# Reshaping an antibody against a MazG-like domain

The target was an NTP pyrophosphohydrolase MazG-like domain-containing protein: MNLEELKEKQMAQMKKKDCLPKDQIEVVLHLVEEVGEVAEAIRENQSKEDFENEVADVLWQLNKLAWIRGINLEEVFLRKLKKNEER

The starting binder was this antibody Fv: VH: QVQLVQSGAEVKKPGASVKVSCKASGYTFTDFSISWVRQAPGQGIEWMGWIIPIIDLTNYAQKVQGRVTMTTDRSTSTAYMDLRSLRSDDTAVYYCARLGFSFGPKATEDRYPAVWGQGTTVTVSS VL: DVVMTQSPLSLPVTLGQPASISCRSSQSLLYSNGKNYLNWFQQRPGQSPRRLIYKGSNRDSGVPDRFSGSGSGTDFTLKISRVEAEDVGFYYCMQDLHLSFTFGGGTKVEIK

A model of the two together, with the target as the first chain:
């Protein structure tokens, strides 16, 4: 399963629950919150499962933002990977 | 000690403006949003909006949209709420509060509790 | 905006007895991270509000353990296990999931 298929599964689930994101600023502000949760998990030496859940929550917000902006994350990431290789 | 200290009471006539200040101390001002709320006599709490100091992003309650401007001065760690075209139903105690979004290292709420200013009474009368 | 409905509006209580305040939201406050973005505030007579509970059930620093928050999604409860005289005042729920924060209408707690 690739990044686009993961995003599609996430958005289908959110649609069923009537919680599709509507505001990209709101998504970004919650993304920052989830990054803070990852930092907290490290600082407090939380369990492997708790840490993995916080990392997944960060990706969850990134997929929401990509959906709102019409971004294919896989394509964008591969393009960036190629650019960095040439540096 | 984390504190929010507000400017003093104001008496205004309808049509005037009021600007309330909220000086923060004891924490990194740019790490948190500041919300403004108000409470009319004998009434509940009404959220007016918030400001995120580090990027000067604001969001206002629909009821006051167009009449309110929230700003900050990062050099003095002070937030401001400017409410224009005052009406008698703007008579209230106005509070600033450290509520909402955090932009520093995420910590338990025990390290960064909610903090409220002491309130500023604004009376609008003819 | 998310509508927050509290009940009861007025809650006369007996010292030492339990008390319970309900808050219902017009939209689910349970977010994808598993947290409920629901807060409870206490306002004693003549004072600024004070946060009691954040994220549905977490007590803020310095809040006595007789206060507890429970519930998920759209229905939330603040409980006081044994009411003390200092608990007199108003209690408000508030959601901070969305960009526009909204408060419930408040519940007045007073001693019978």
């Amino acid at each position: 399963m690739n990044l686009e298929e993961l995003k599609e599964k996430q958005m289908a689930q959110m649609k069923k629950k009537d919680c599709l994101p509507k505001d990209q600023i709101e998504v970004v502000l919650h993304l920052v919150e989830e990054v803070g949760e990852v930092a907290e998990a490290i600082r407090e030496n939380q369990s492997k499962e708790d840490f993995e859940n916080e990392v997944a929550d960060v990706l969850w917000q990134l997929n929401k933002l990509a959906w709102i902006r019409g971004i294919n994350l896989e394509e964008v990431f591969l393009r960036k990977l190629k650019k960095n290789e040439e540096r | 000690q984390v504190q929010l200290v507000q400017s003093g009471a104001e008496v205004k006539k309808p049509g005037a403006s009021v600007k309330v200040s909220c000086k923060a101390s004891g924490y990194t001002f740019t790490d948190f949003s500041i919300s403004w709320v108000r409470q009319a006599p004998g009434q509940g709490i009404e959220w007016m909006g918030w400001i995120i100091p580090i990027i000067d992003l604001t969001n206002y309650a629909q009821k006051v949209q167009g009449r309110v401007t929230m700003t900050t001065d990062r050099s003095t760690s002070t937030a401001y709420m400017d409410l224009r075209s005052l009406r008698s139903d703007d008579t209230a105690v106005y509070y600033c509060a450290r509520l909402g979004f955090s932009f520093g290292p995420k910590a338990t709420e025990d390290r960064y509790p909610a903090v409220w200013g002491q309130g500023t009474t604004v009376t609008v009368s003819s | 905006d998310v509508v927050m409905t509290q009940s009861p509006l007025s809650l006369p209580v007996t010292l030492g007895q339990p008390a319970s305040i309900s808050c219902r939201s017009s939209q689910s406050l349970l977010y994808s991270n598993g947290k409920n973005y629901l807060n409870w505030f206490q306002q004693r007579p003549g004072q600024s509000p004070r946060r009691l509970i954040y994220k549905g059930s977490n007590r803020d620093s310095g809040v006595p353990d007789r206060f507890s928050g429970s519930g998920s999604g759209t229905d939330f409860t603040l409980k006081i296990s044994r009411v003390e005289a200092e608990d007199v005042g108003f209690y408000y729920c508030m959601q901070d999931l969305h960009l526009s924060f909204t408060f419930g209408g408040g519940t007045k707690v007073e001693i019978k």

The site was mostly helical, with a hydrophobic patch at Ile25, Leu29 and Val32 and many glutamates, including Glu26, Glu33, Glu34 and Glu37. Initially, the heavy chain covered Leu29 and Val32, while the light chain supplied most of the polar contacts.

Antibody residues carry H: or L: for heavy or light, and target residues have no prefix. Numbering runs sequentially along each chain. All structures and binding effects here are computed predictions, not laboratory measurements. Each variant was built on the best design so far, the incumbent, and compared with it.

## 1. H:Ala107 to Ser, L:Leu99 to Phe

This pair was predicted to destabilize the complex greatly, and we kept the starting design. H:Ala107 had no steady contact, but L:Leu99, in CDR-L3, had rested against Ile25 and Glu26, hydrogen-bonding to the latter through its backbone. A rigid ring might crowd that spot, although the variant could not be placed reliably on the target.

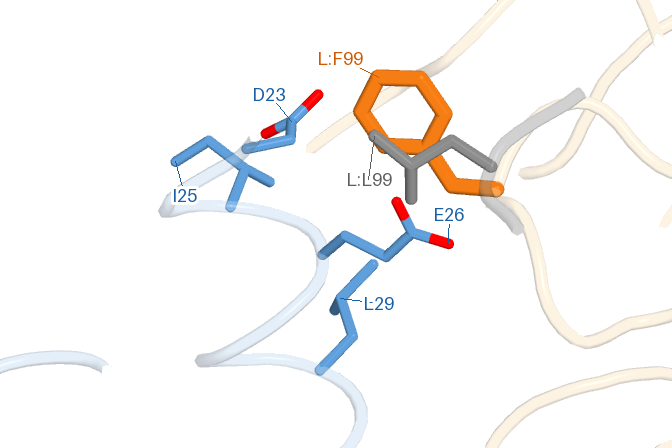
L:Leu99 to Phe near Ile25, Glu26 and Leu29, with the old side chain gray, the new one orange and target residues blue. Here and below, any dashes link polar atoms that lie close in one sampled model; the discussion ignores those that don't recur across predictions.

## 2. H:Leu57 to Ile, L:Leu97 to Pro

These changes were predicted to destabilize the complex and were dropped. H:Leu57 had only grazed Ile25, whereas L:Leu97 had made a backbone hydrogen bond to His30. Proline restricts the backbone and lacks an amide hydrogen, so it may have disturbed that arrangement. The new contacts were uncertain.

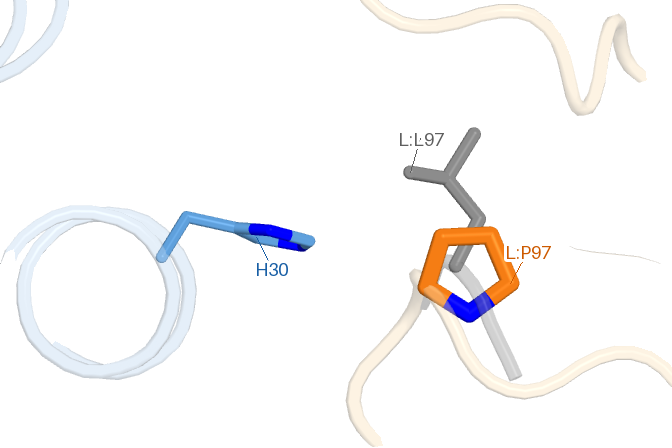
L:Leu97 to Pro beside His30.

## 3. H:Ile52 to Val, H:Arg111 to Tyr, L:Leu99 to Phe

Strong destabilization was predicted, and the incumbent stayed. Valine shortened a CDR-H2 side chain that had packed on Leu29, while tyrosine removed a positive charge near Arg43. No dependable binding geometry emerged. L:Phe99 had now appeared in two heavy losses, making it suspect, though it was never tested alone.

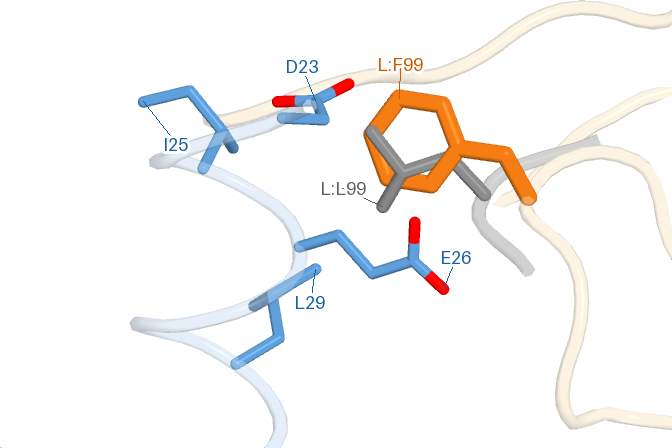
L:Leu99 to Phe among Asp23, Ile25, Glu26 and Leu29.

## 4. H:Phe103 to Ile, L:Lys35 to Asn

We set this variant aside because it was predicted to destabilize the complex severely. H:Phe103, in CDR-H3, had covered Leu29 and Val32, and L:Lys35, in CDR-L1, had formed a salt bridge with Glu37. Isoleucine offers less surface and asparagine no charge. Either could have mattered, but the model left the binding arrangement unresolved.

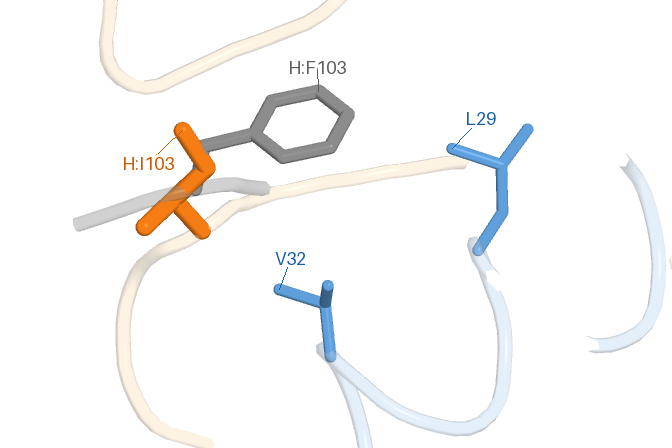
H:Phe103 to Ile near Leu29 and Val32, with the variant superimposed on the earlier pose.

## 5. H:Phe103 to Ile, H:Pro105 to Arg

The pair was predicted to destabilize the complex, so the incumbent held. H:Pro105 had just brushed Arg43, and an arginine there might bring like charges together. Isoleucine again replaced the ring over Leu29 and Val32, with no substitute ring nearby. Without a trustworthy model of the complex, both explanations remained tentative.

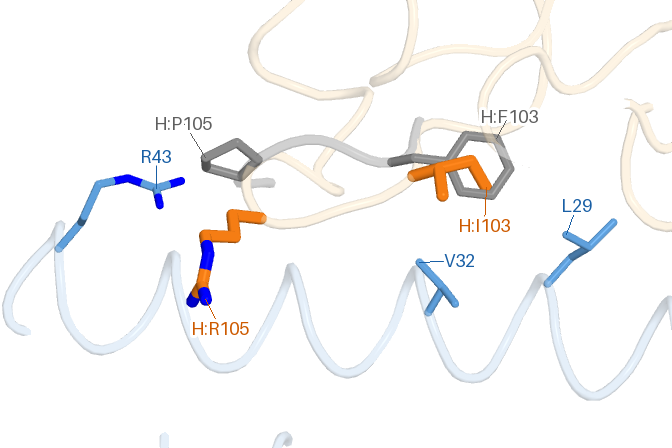
H:Phe103 to Ile and H:Pro105 to Arg, with Leu29, Val32 and Arg43.

## 6. H:Lys106 to Arg, L:Asn33 to Gln, L:Leu97 to Phe

Together these were predicted to destabilize the complex, and none was retained. The original residues had supplied, respectively, a salt bridge to Glu37, a hydrogen bond to Glu34 and the backbone bond to His30. Each replacement preserved the general chemistry but added bulk, perhaps too much. Where the new side chains settled was unclear.

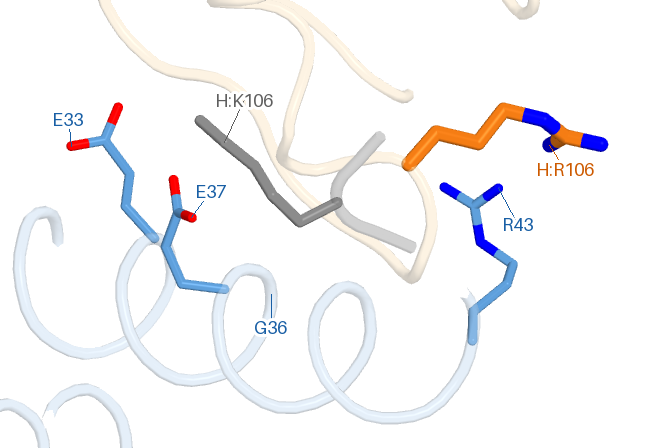
H:Lys106 to Arg near Glu33, Glu37 and Arg43.

## 7. H:Thr108 to His, L:Leu97 to Ala, L:His98 to Asn

The prediction was a large destabilization, leaving the starting design in place. H:Thr108 had no regular partner, but L:His98 had both packed against Glu26 and hydrogen-bonded to it. Shrinking it along with L:Leu97 may have loosened CDR-L3 around Glu26 and His30, though the variant's position was too uncertain to tell.

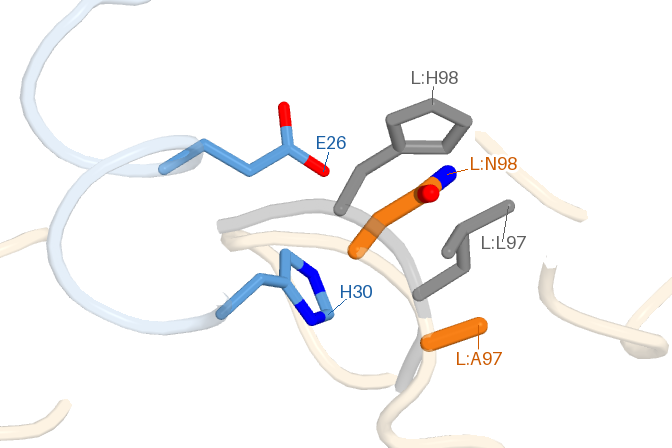
L:Leu97 to Ala and L:His98 to Asn beside Glu26 and His30.

## 8. H:Arg111 to Lys, L:Tyr37 to Asn

This combination was predicted to destabilize the complex sharply and was discarded. Lysine preserved the positive charge that had sat near Arg43. L:Tyr37 had lain against His30 and Glu33 and hydrogen-bonded to Glu33, and asparagine is probably too short to do both jobs. That was an inference, since no credible bound structure resulted.

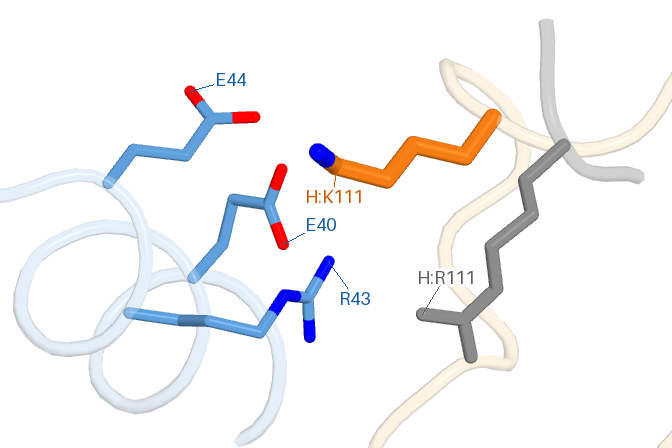
H:Arg111 to Lys near Glu40, Arg43 and Glu44, with the variant overlaid on the earlier pose.

## 9. H:Lys106 to Asn, L:Asn33 to Lys

The incumbent also survived this pair, which was predicted to destabilize the complex. It removed the heavy-chain charge paired with Glu37 and lengthened the residue bonded to Glu34. The fit could not be resolved, but both longer replacements for L:Asn33 had now accompanied losses, suggesting that reach mattered there.

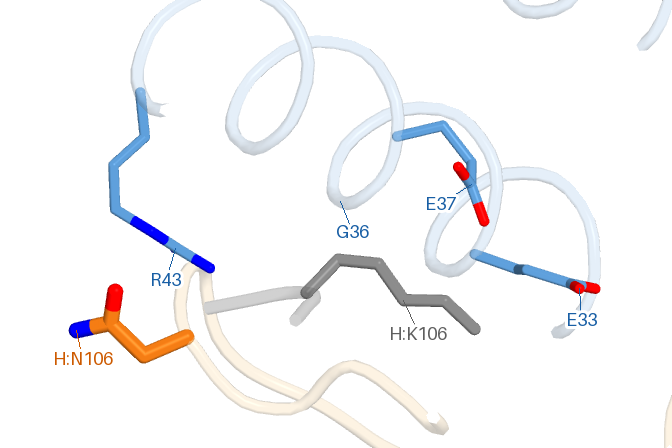
H:Lys106 to Asn near Glu33, Glu37 and Arg43, with the variant placed on the earlier pose.

## 10. H:Phe101 to Met, H:Arg111 to His, L:Tyr31 to Asp

These three were predicted to destabilize the complex substantially, and we left them behind. H:Phe101 had packed on Leu29, and H:Arg111 had sat near Arg43. L:Tyr31 had lain against His30 and Gln61 while hydrogen-bonding to Gln61 and Lys64. Aspartate lacks that ring and brings negative charge toward an acidic surface, a plausible cost, although the new interface was undetermined.

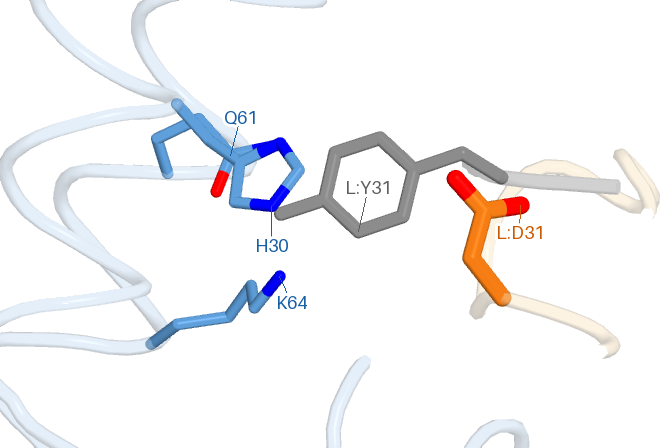
L:Tyr31 to Asp with His30, Gln61 and Lys64.

## 11. H:Ser102 to Ala, H:Ala107 to Gly, L:Tyr31 to Asp

Destabilization of the complex was predicted, so the starting design remained the incumbent. H:Ser102 had only skimmed Val32, and H:Ala107 had no lasting contact. That made the loss of the well-connected L:Tyr31 the likeliest cause, though once more the antibody could not be positioned with confidence.

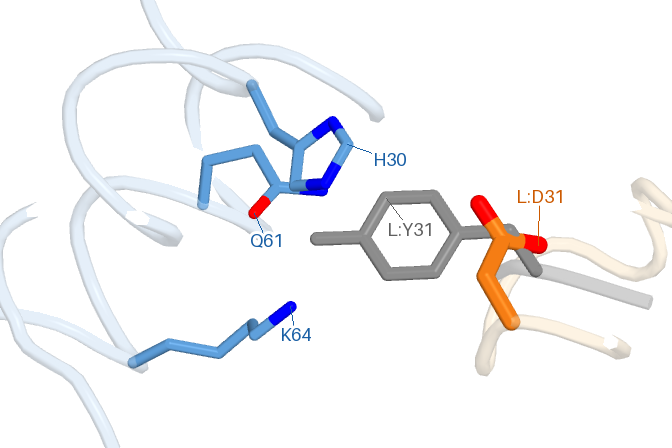
L:Tyr31 to Asp near His30, Gln61 and Lys64.

## 12. H:Glu109 to Arg, H:Tyr112 to Arg

This pair was predicted to stabilize the complex and became the incumbent. Neither CDR-H3 position held a steady contact before or after. Elsewhere, H:Thr108 settled against Gly36, H:Lys106 let go of Glu37, and L:Ser32 lost its hydrogen bond to Gln61. Those shifts did not explain the gain. A more positive loop may simply have suited the glutamate-rich surface.

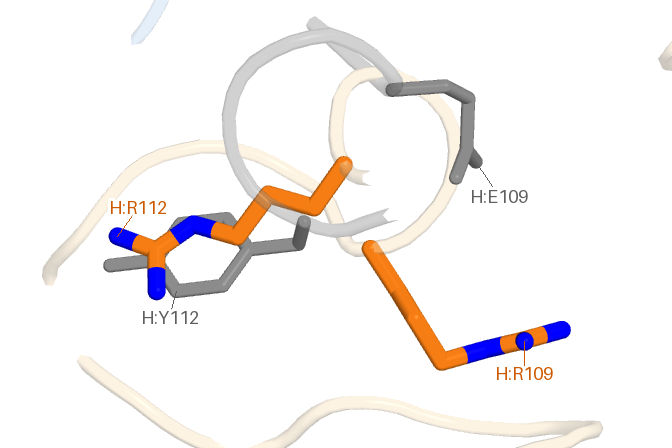
H:Glu109 to Arg and H:Tyr112 to Arg, with the old binder overlaid on the new pose and no target residue near enough to draw.

## 13. H:Ile55 to Leu, H:Lys106 to Phe

We carried both changes forward, as they were predicted to stabilize the complex. Neither old residue had a steady contact in the incumbent. H:Leu55 now grazed Leu29, while H:Phe106 packed against Arg43 and made a backbone hydrogen bond to it. H:Arg109 also gained a salt bridge to Glu33. Aromatic rings pair well with arginine, and the lysine, already parted from Glu37, was probably cheap to replace.

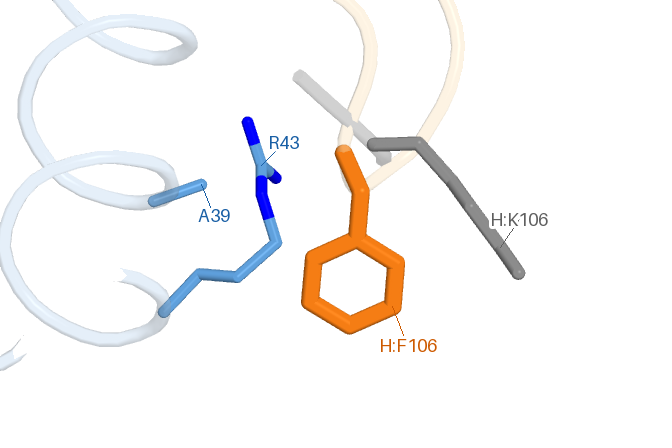
H:Lys106 to Phe beside Ala39 and Arg43.

## 14. H:Ser102 to Tyr, H:Phe103 to Asn, H:Pro113 to Gln

Predicted to stabilize the complex, this variant took over as incumbent. H:Tyr102 packed on Leu29 and Val32, where serine had hardly reached Val32, while H:Asn103 kept only a glancing contact with Val32. In effect, the ring moved one position along. This suggested that the patch needed covering, but not necessarily from position 103.

Position 113 stayed clear of steady contact. H:Phe101 added packing on His30 and Glu33, and H:Arg109 gave up its Glu33 salt bridge while coming to rest on Glu40. No single change could be credited.

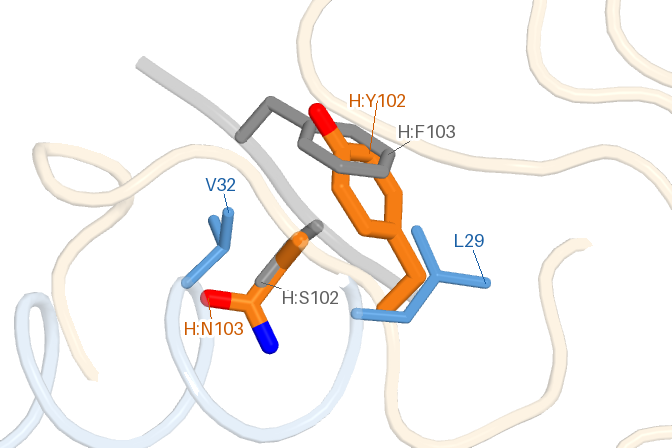
H:Ser102 to Tyr and H:Phe103 to Asn near Leu29 and Val32, with the old binder superimposed on the new pose.

## 15. H:Asp110 to Leu, H:Arg111 to Glu

This pair was predicted to leave the stability of the complex about the same, and the incumbent stayed. Neither position had a steady contact in either design, and net charge fell by only one unit. H:Phe101 lost Glu33, H:Tyr102 lost Leu29, and H:Arg109 lost a salt bridge to Glu37. The contacts did not show why those losses cost so little.

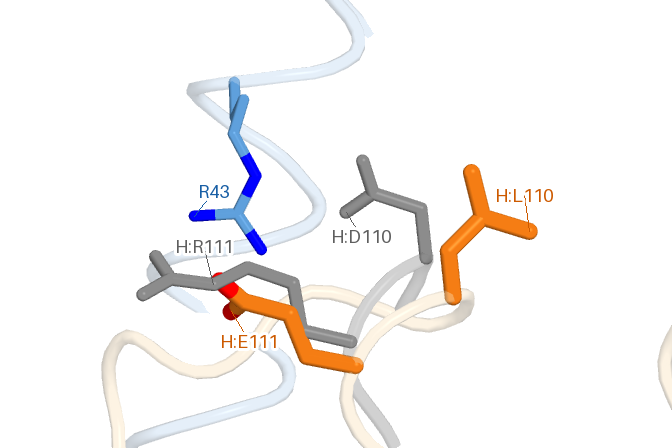
H:Asp110 to Leu and H:Arg111 to Glu, with Arg43.

## 16. H:Gly104 to Ser, L:Phe101 to Tyr

The changes were predicted to stabilize the complex, and both were kept. Neither position touched the target steadily, before or after, but H:Pro105 gained packing on Val32. Serine is less flexible than glycine and might have steadied CDR-H3, although its effect could not be separated from that of the tyrosine in CDR-L3.

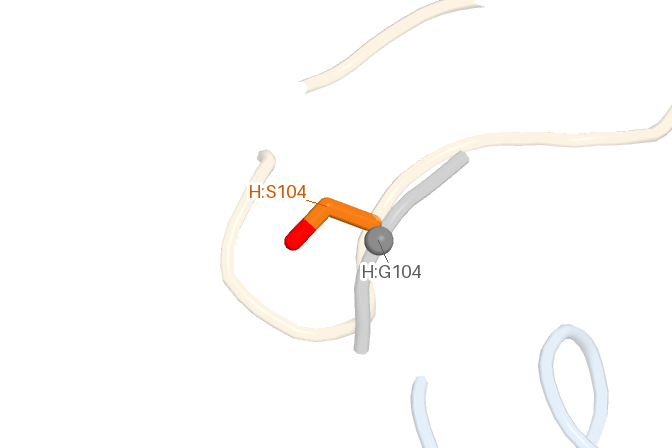
H:Gly104 to Ser, with no target residue close enough to draw.

## What the predictions favored

Variant 16 was the best overall, combining the changes from variants 12, 13, 14 and 16. Its modelled interface was confident, and its complex was predicted to be far more stable than the starting one.

Its sequence was: VH: QVQLVQSGAEVKKPGASVKVSCKASGYTFTDFSISWVRQAPGQGIEWMGWIIPILDLTNYAQKVQGRVTMTTDRSTSTAYMDLRSLRSDDTAVYYCARLGFYNSPFATRDRRQAVWGQGTTVTVSS VL: DVVMTQSPLSLPVTLGQPASISCRSSQSLLYSNGKNYLNWFQQRPGQSPRRLIYKGSNRDSGVPDRFSGSGSGTDFTLKISRVEAEDVGFYYCMQDLHLSYTFGGGTKVEIK

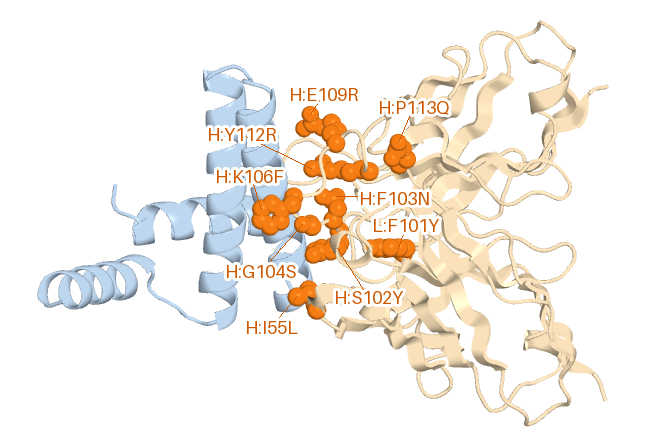
The whole final complex, with the target pale blue, the binder pale orange and side chains differing from the start as orange spheres.

The predictions favored hydrophobic cover for Leu29 and Val32. H:Trp50, H:Ile52, H:Phe101 and H:Tyr102 gathered on Leu29, with H:Tyr102 also reaching Val32 and H:Pro105 covering Val32 and Val35.

They also favored positive side chains facing the glutamates. In the final model, H:Arg109 formed salt bridges with Glu37, Glu40 and Glu44, H:Arg112 and L:Lys35 with Glu37, and L:Lys55 with Glu33. Arg43 met the uncharged H:Thr108, while the earlier H:Phe106 contacts no longer appeared.

The light chain provided a nearly unchanged anchor: tyrosines at L:31 and L:37 for packing and hydrogen bonds, small polar L:Ser32 and L:Asn33 for Trp60 and Glu34, and L:Leu97, L:His98 and L:Leu99 along Ile25, Glu26 and His30. Every variant that altered one of these fared worse, though always alongside other changes. The predictions thus argued against resizing those residues, making L:31 acidic, or removing a ring from the hydrophobic patch without supplying another. The most room for improvement lay in CDR-H3.